Mutating a minibinder against an importin alpha subunit

The surface this binder covers on the importin alpha subunit from Timema is mostly helical, with a hydrophobic patch beside a more polar stretch that includes an aspartate. All structures here are computed rather than measured, as is every verdict on whether a mutation strengthens, weakens or preserves binding.

Target sequence, possibly a single domain: MVIDSGVVPKLIPLLSHKEVKVQTAALRAVGNIVTGTDEQTQVVLNCDALSHFPALLTHQKEKICKEAVWFLSNITAGNQQQVQAVIDTELLPKIIRNLSKVANGAGTLTF

Starting binder, 73 residues: SIEERMAGLVQFYAALRERVGGDRREQEAVHDFVDATFEEILDRENVSPEERRQLRREFDREMERIEREFERR

The predicted pose of the binder on its target:
């Protein structure tokens, strides 16, 4: 049985939508999906979600950066293959940069 | 299993730590991020208090081992 809900392929392109309100809603929706099963997370990864994250992690709006980091933390809580998928991307330096901003800005990590 | 997820998270920490170098703020931020993810794993698995203490001790040991490896460089 296919676990792909059919909605995920439509959500992923919205991660790069020009309107921040749409982009934010898509990021939150995809983020909620990856809090589910490893199979649900894999559907999101198979739709090339990570390719959108260089821009999300460097976004001008801090809320989007925080949501992007939260999304990635949920991936790294998954199985080893999913963790490796994040490691294999070139996102790690951008993740570190965002984590340093939170520490320097006196903000609290919200997971 | 929880053990497999912990092993993957330790691997992720090592990958992040390799890219940080000597910047103490980045070291702390990376450590805290991975630690928060570990707590999330435990919360989702609804482990007993005794199992949580055991897993926390094991996880802390692995994190310290990795920190020592990078400090020797």
């Amino acid at each position: 049985m296919v676990i792909d809900s059919g909605v995920v392929p439509k959500l992923i392109p919205l991660l790069s939508h020009k309107e921040v309100k749409v982009q934010t809603a898509a990021l939150r929706a995809v983020g909620n999906i990856v809090t589910g099963t490893d199979e649900q997370t894999q559907v999101v990864l198979n739709c090339d979600a990570l390719s959108h994250f260089p821009a999300l992690l460097t976004h001008q709006k801090e809320k989007i950066c925080k949501e992007a980091v939260w999304f990635l933390s949920n991936i790294t809580a998954g199985n080893q293959q999913q963790v490796q998928a994040v490691i294999d991307t070139e996102l790690l330096p951008k993740i570190i940069r965002n984590l340093s901003k939170v520490a320097n800005g006196a903000g609290t990590l919200t997971f | 299993s929880i053990e497999e997820r912990m092993a993957g998270l330790v691997q992720f920490y090592a990958a992040l730590r390799e890219r940080v170098g000597g910047d103490r703020r980045e070291q702390e931020a990376v450590h805290d991020f991975v630690d928060a993810t570990f707590e999330e794993i435990l919360d989702r698995e609804n482990v007993s208090p005794e199992e949580r203490r055991q897993l926390r001790r094991e996880f802390d040991r692995e994190m310290e081992r990795i920190e020592r490896e990078f400090e020797r460089r």

Target residues are labelled as such, and all others belong to the binder. At the start, Phe12 and Leu16 of helix 1 lie on the patch that includes target Ile87, Leu92 and Ile96, while Arg5 forms a salt bridge with target Asp38. Helix 2 sets Phe33 against target Val69 and Leu99. Each trial modifies the best design so far and is compared with it.

1. Suppose E40Q were present. Would the design become a poorer binder? Prediction: No, a better one. Glu40 in helix 2 has no steady target contact, whereas Gln40 brushes target Trp70, Ser73, Asn74 and Phe111. A neutral amide probably suits these uncharged neighbours better than a carboxylate, which is costly to take out of water. E40Q is carried forward.

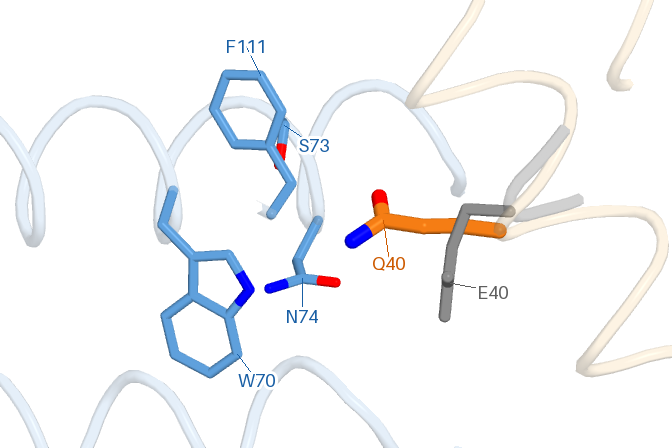
E40Q, with the old side chain in gray, the new one in orange, and target Trp70, Ser73, Asn74 and Phe111 in blue. Here and below, any dashes link polar atoms that lie close in one sampled model; the discussion ignores those that don't recur across predictions.

2. Is L16W affinity-enhancing, affinity-reducing or neutral? Prediction: Strongly affinity-reducing. Leu16 rests on target Leu92 and Ile96, and tryptophan reaches target Ile95 as well. However, Gln11 loses target Ile87 and Val20 loses target Ile96, suggesting that the bulky ring displaces its neighbours. Leucine stays.

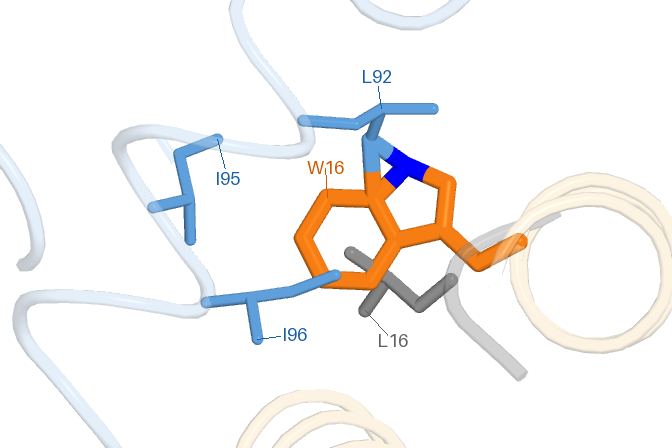
L16W with target Leu92, Ile95 and Ile96.

3. Does the R5V/A15W/R25Q/F33W variant still hold onto the target as well as before? Prediction: No, far less well. The variant cannot be placed reliably, so its contacts are unknown. Valine cannot reproduce the salt bridge from Arg5 to target Asp38, and tryptophans may crowd the sites of Ala15, on target Ile87, and of Phe33. No single mutation can be blamed, and all are dropped.

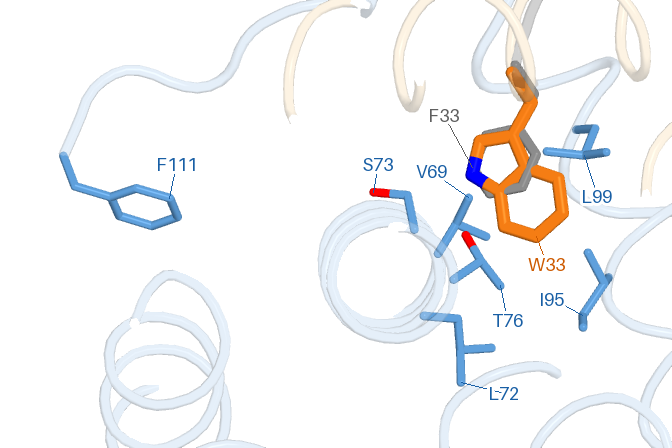
F33W amid target residues including Val69, Ser73, Leu99 and Phe111.

4. Suppose R5K/L9Y/L16I/R44F were present. Would binding suffer? Prediction: Yes, severely. Lys5 lacks the arginine's salt bridge to target Asp38 and its hydrogen bond to the backbone of target Ala77, while Phe44 gives up a hydrogen bond to target Asn74. Tyr9 settles against target Thr76 and Ile16 keeps the leucine's partners, so the polar losses are a plausible cause. The set is discarded.

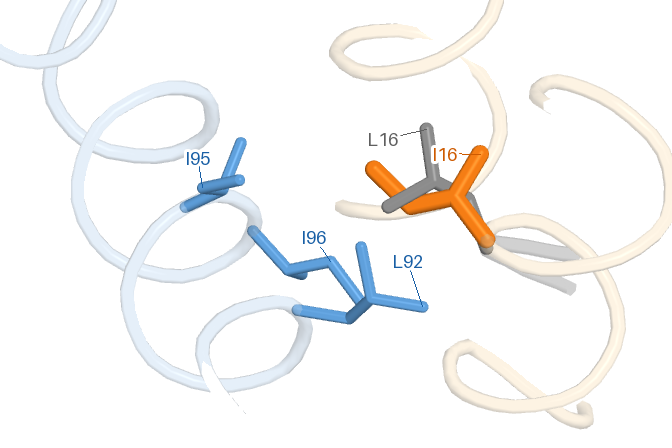
L16I with target Leu92, Ile95 and Ile96.

5. Does Q11R class as affinity-enhancing, affinity-reducing or neutral? Prediction: Neutral. Gln11 in helix 1 hydrogen-bonds to target Gln84 and leans on target Ile87. Arginine keeps that bond and adds bonds to the side chain and backbone of target Gln80, but loses the packing. The exchange appears even and is not adopted here.

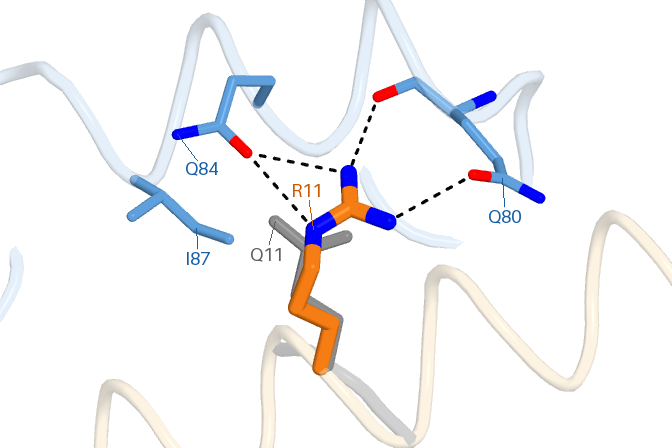
Q11R with target Gln80, Gln84 and Ile87.

6. Does the E4Q/R5L/L16N/F33M variant hold on as well as the best design so far? Prediction: No, much less well. No dependable model of the complex emerges. Leu5 removes the charge that pairs with target Asp38, and Asn16 puts a polar group where leucine meets target Leu92 and Ile96. Either could matter, though neither is isolated, and nothing is kept.

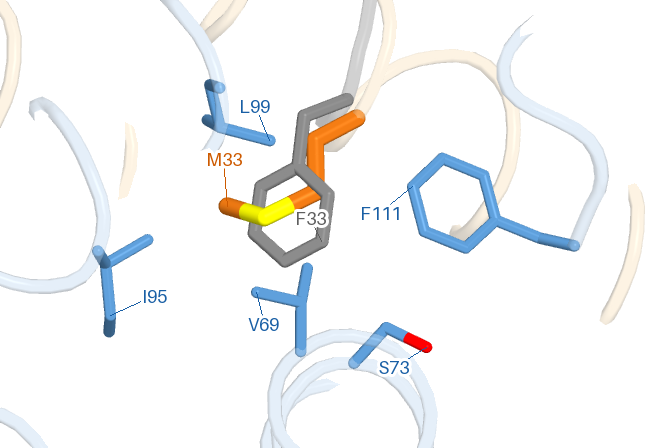
F33M laid onto the earlier design's pose, near target Val69, Ser73, Ile95, Leu99 and Phe111.

7. Suppose E4K/A7V/F12Y were present. Would this be a poorer binder? Prediction: Yes, far poorer. The binder shifts: Lys4 meets target Ala77, Val7 has no steady partner, and Tyr12 loses the phenylalanine's contacts with target Val83 and Leu92. The Arg5 salt bridge and the Gln11 hydrogen bond break too, although some new contacts form elsewhere. A hydroxyl may be unwelcome in the largely nonpolar site around position 12. The variant is set aside.

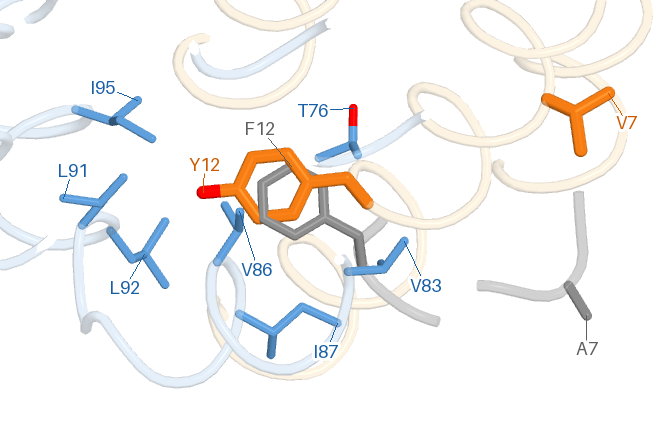
F12Y and A7V, with target residues including Thr76, Val83, Val86, Ile87 and Leu92.

8. Is E58Q affinity-enhancing, affinity-reducing or neutral? Prediction: Neutral. Position 58 lies in helix 3, where neither glutamate nor glutamine steadily touches the target. The same swap at position 40 is at the interface, which probably explains the different result. Glu58 remains.

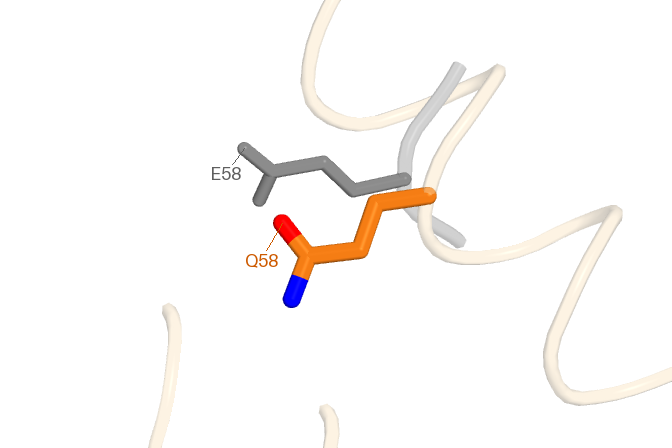
E58Q, with no target residue near enough to be drawn.

9. Does the A7E variant still grip the target as well as before? Prediction: Yes, about as well. Ala7 in helix 1 only grazes target Gln80, and the longer glutamate hydrogen-bonds to it. That bond may simply replace bonds both groups would make with water. The mutation is not retained.

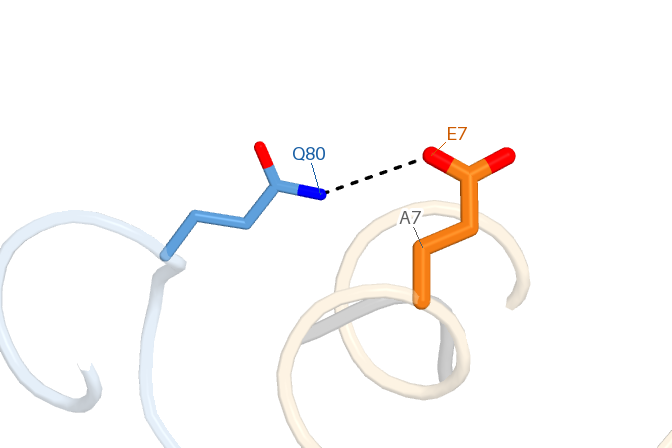
A7E with target Gln80.

10. Suppose E4K were present alone. Would binding weaken? Prediction: No, it stays about the same. Glu4 has a backbone hydrogen bond with target Gln80, whereas Lys4 makes only glancing contact. Tolerance of this charge reversal points to F12Y, A7V or the combination as the trouble in trial 7. Glu4 stays.

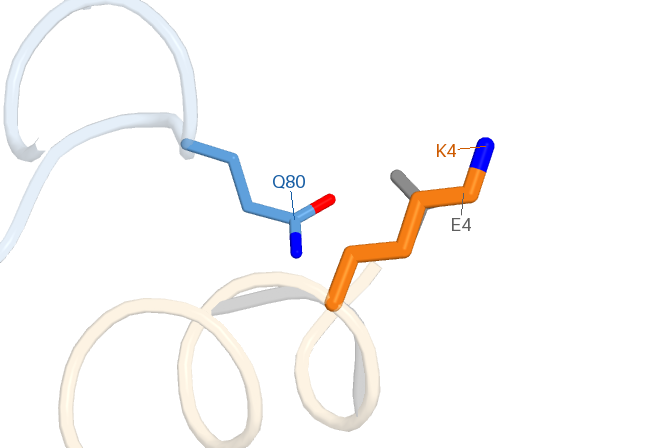
E4K with target Gln80.

11. Would F33L enhance affinity, reduce it or be neutral? Prediction: Neutral. Leucine keeps the contacts with target Val69 and Leu99 and trades target Ser73 for target Leu109, while Phe12 and Ala36 lose some packing. An aliphatic side chain apparently serves about as well as an aromatic ring here. Phe33 is retained.

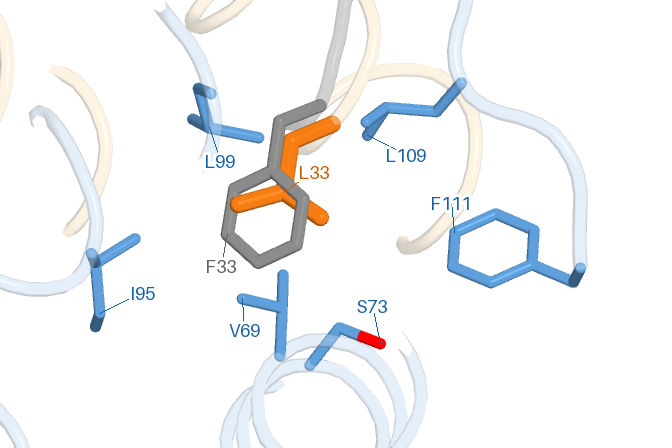
F33L with target residues including Val69, Ser73, Leu99 and Leu109.

12. Does the F12L/R19E/A29L variant still hold onto the target as well as before? Prediction: Yes, and even better. In helix 2, Leu29 extends the alanine's contact with target Leu99 to target Ser100. Leu12 keeps only target Thr76 and Ile87, and Glu19 lies on target Leu92 and Pro93 as arginine does. Val30 gains target Ile96 and Asp32 gains target Leu109, while Gln11 and Ala36 lose contacts. Less bulk at 12 and more at 29 may seat the helices better, though the credit cannot be divided. All three are carried forward.

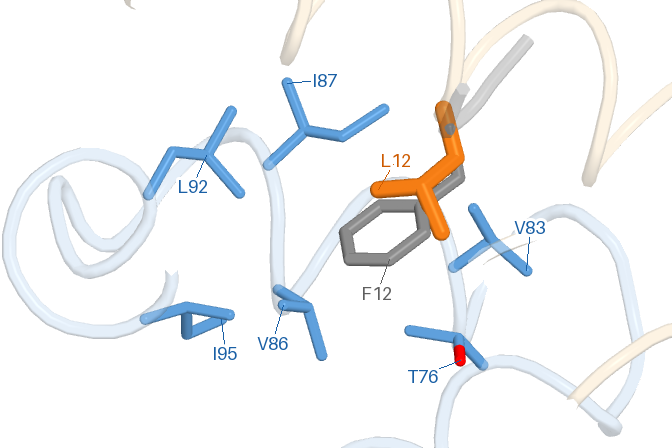
F12L with target residues including Thr76, Val83, Ile87 and Leu92.

13. Suppose Q11R/L16M/T37V/F59L were present. Would the design become a poorer binder? Prediction: No, a better one. Val37 replaces the threonine's hydroxyl with a methyl and adds target Ser73 to its contacts with target Thr76 and Ala77. Nearby, Gln40 gains a hydrogen bond to the backbone of target Asn74. Arg11 bonds to target Gln80 and rests on target Ile87, which Gln11 now only skims. Flexible Met16 keeps target Leu92 and Ile96, and position 59 remains off the interface. A snugger helix 2 is one possible explanation, and the four mutations go forward together.

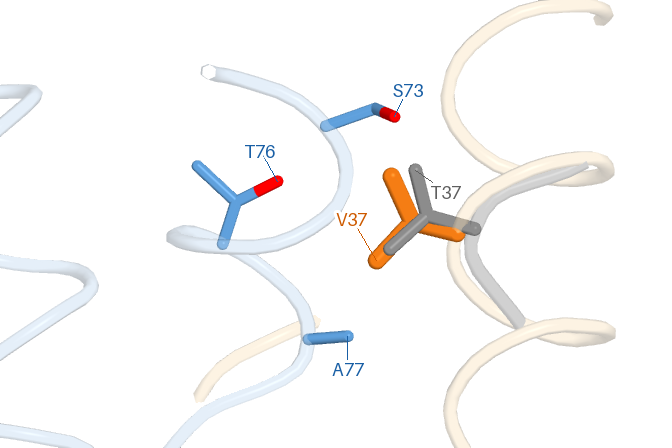
T37V with target Ser73, Thr76 and Ala77.

14. Is M16R/V20Y/V30E/Q40L affinity-enhancing, affinity-reducing or neutral? Prediction: Strongly affinity-reducing. The variant has no trustworthy placement, so only the old contacts offer clues. Met16, Val20 and Val30 all converge on target Ile96, where charges and a large ring probably fit poorly. Leu40 also cannot make the glutamine's side-chain hydrogen bonds near target Ser73 and Asn74. The set is dropped.

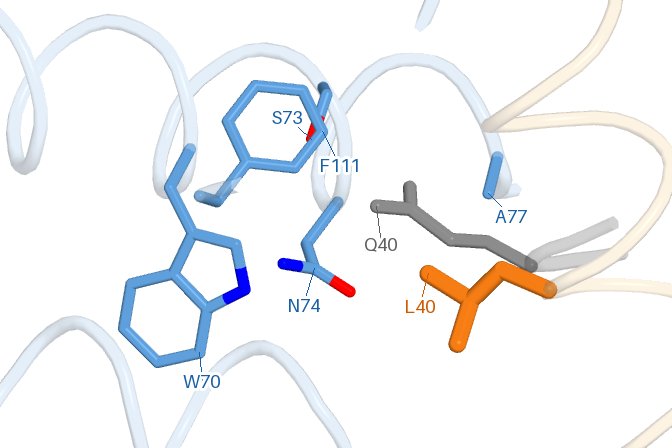
Q40L laid onto the earlier design's pose, near target Trp70, Ser73, Asn74, Ala77 and Phe111.

15. Does the R5K variant hold on as well as before? Prediction: Yes, about equally well. Lysine preserves the salt bridge to target Asp38, and contact with target Gly78 and Asn79 replaces the arginine's hydrogen bonds to the target backbone. The charge pair seems to matter more than which residue supplies it. In trial 4, among different neighbours, Lys5 lacks that bridge. Arg5 stays.

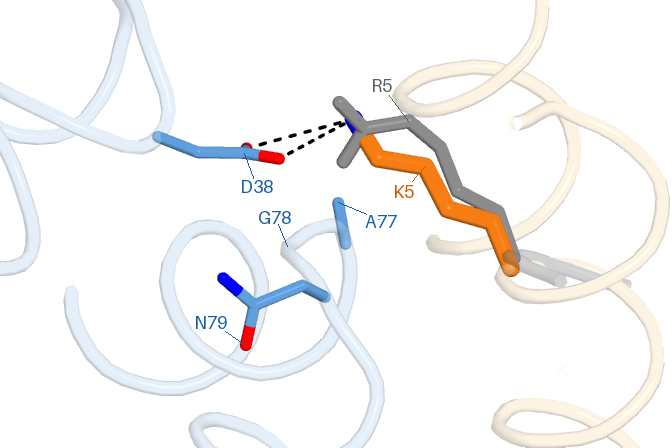
R5K with target Asp38, Ala77, Gly78 and Asn79.

16. Suppose A7E/E26D/Q54R were present. Would this be a poorer binder? Prediction: No, about as good as before. Glu7 again bonds to target Gln80, Asp26 touches target Ile96 as Glu26 does, and position 54 in helix 3 has no steady target contact. Arg44 loses a salt bridge to target Asp38 with no evident net cost. These mutations are not adopted.

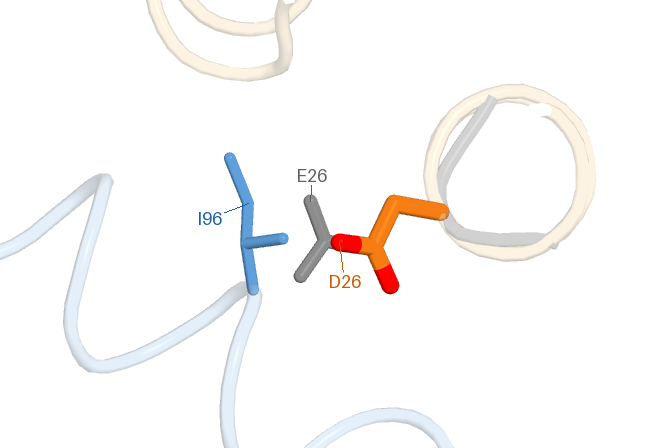
E26D with target Ile96.

The best design overall comes from trial 13. It carries Q11R/F12L/L16M/R19E/A29L/T37V/E40Q/F59L and is predicted to bind far better than the starting design, through a confidently modelled interface.

Final sequence: SIEERMAGLVRLYAAMREEVGGDRREQELVHDFVDAVFEQILDRENVSPEERRQLRRELDREMERIEREFERR

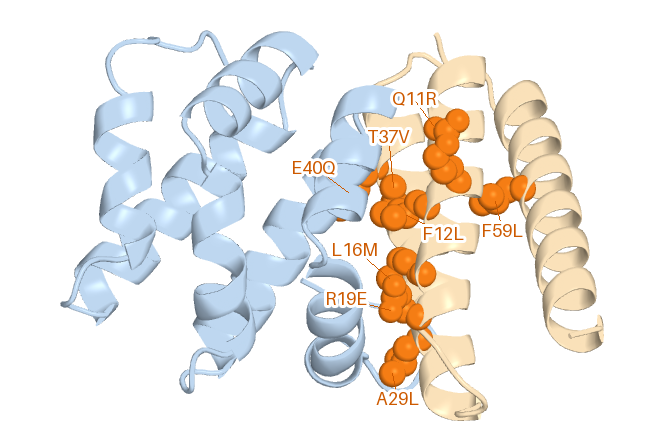
The whole final complex, with the target in pale blue, the binder in pale orange and side chains that differ from the start as orange spheres.

The predictions favor a binder whose first two helices cover the hydrophobic surface with moderately sized nonpolar side chains. Met16, Val20 and Val30 surround target Ile96, Leu12 and Val37 meet target Thr76, and Ala15 sits on target Ile87. Leu29 and Phe33 cover target Leu99, with leucine also tolerated at 33. Several of these choices arrive in groups, so their separate worth is uncertain.

On the polar stretch, the predictions favor a neutral hydrogen-bonding side chain at 40, beside target Ser73 and Asn74, the only gain traced to a single mutation. They also favor arginine or lysine at 5, paired with target Asp38, with Arg44 bonding nearby. Extra hydrogen bonds to target Gln80 bring little alone, as does removing a charge at 58 in helix 3.

The clearest thing to avoid is tryptophan at 16. Combined mutations also cast suspicion on tyrosine at 12, polar or charged residues at 16 and 30, and nonpolar replacements at 5, 40 and 44.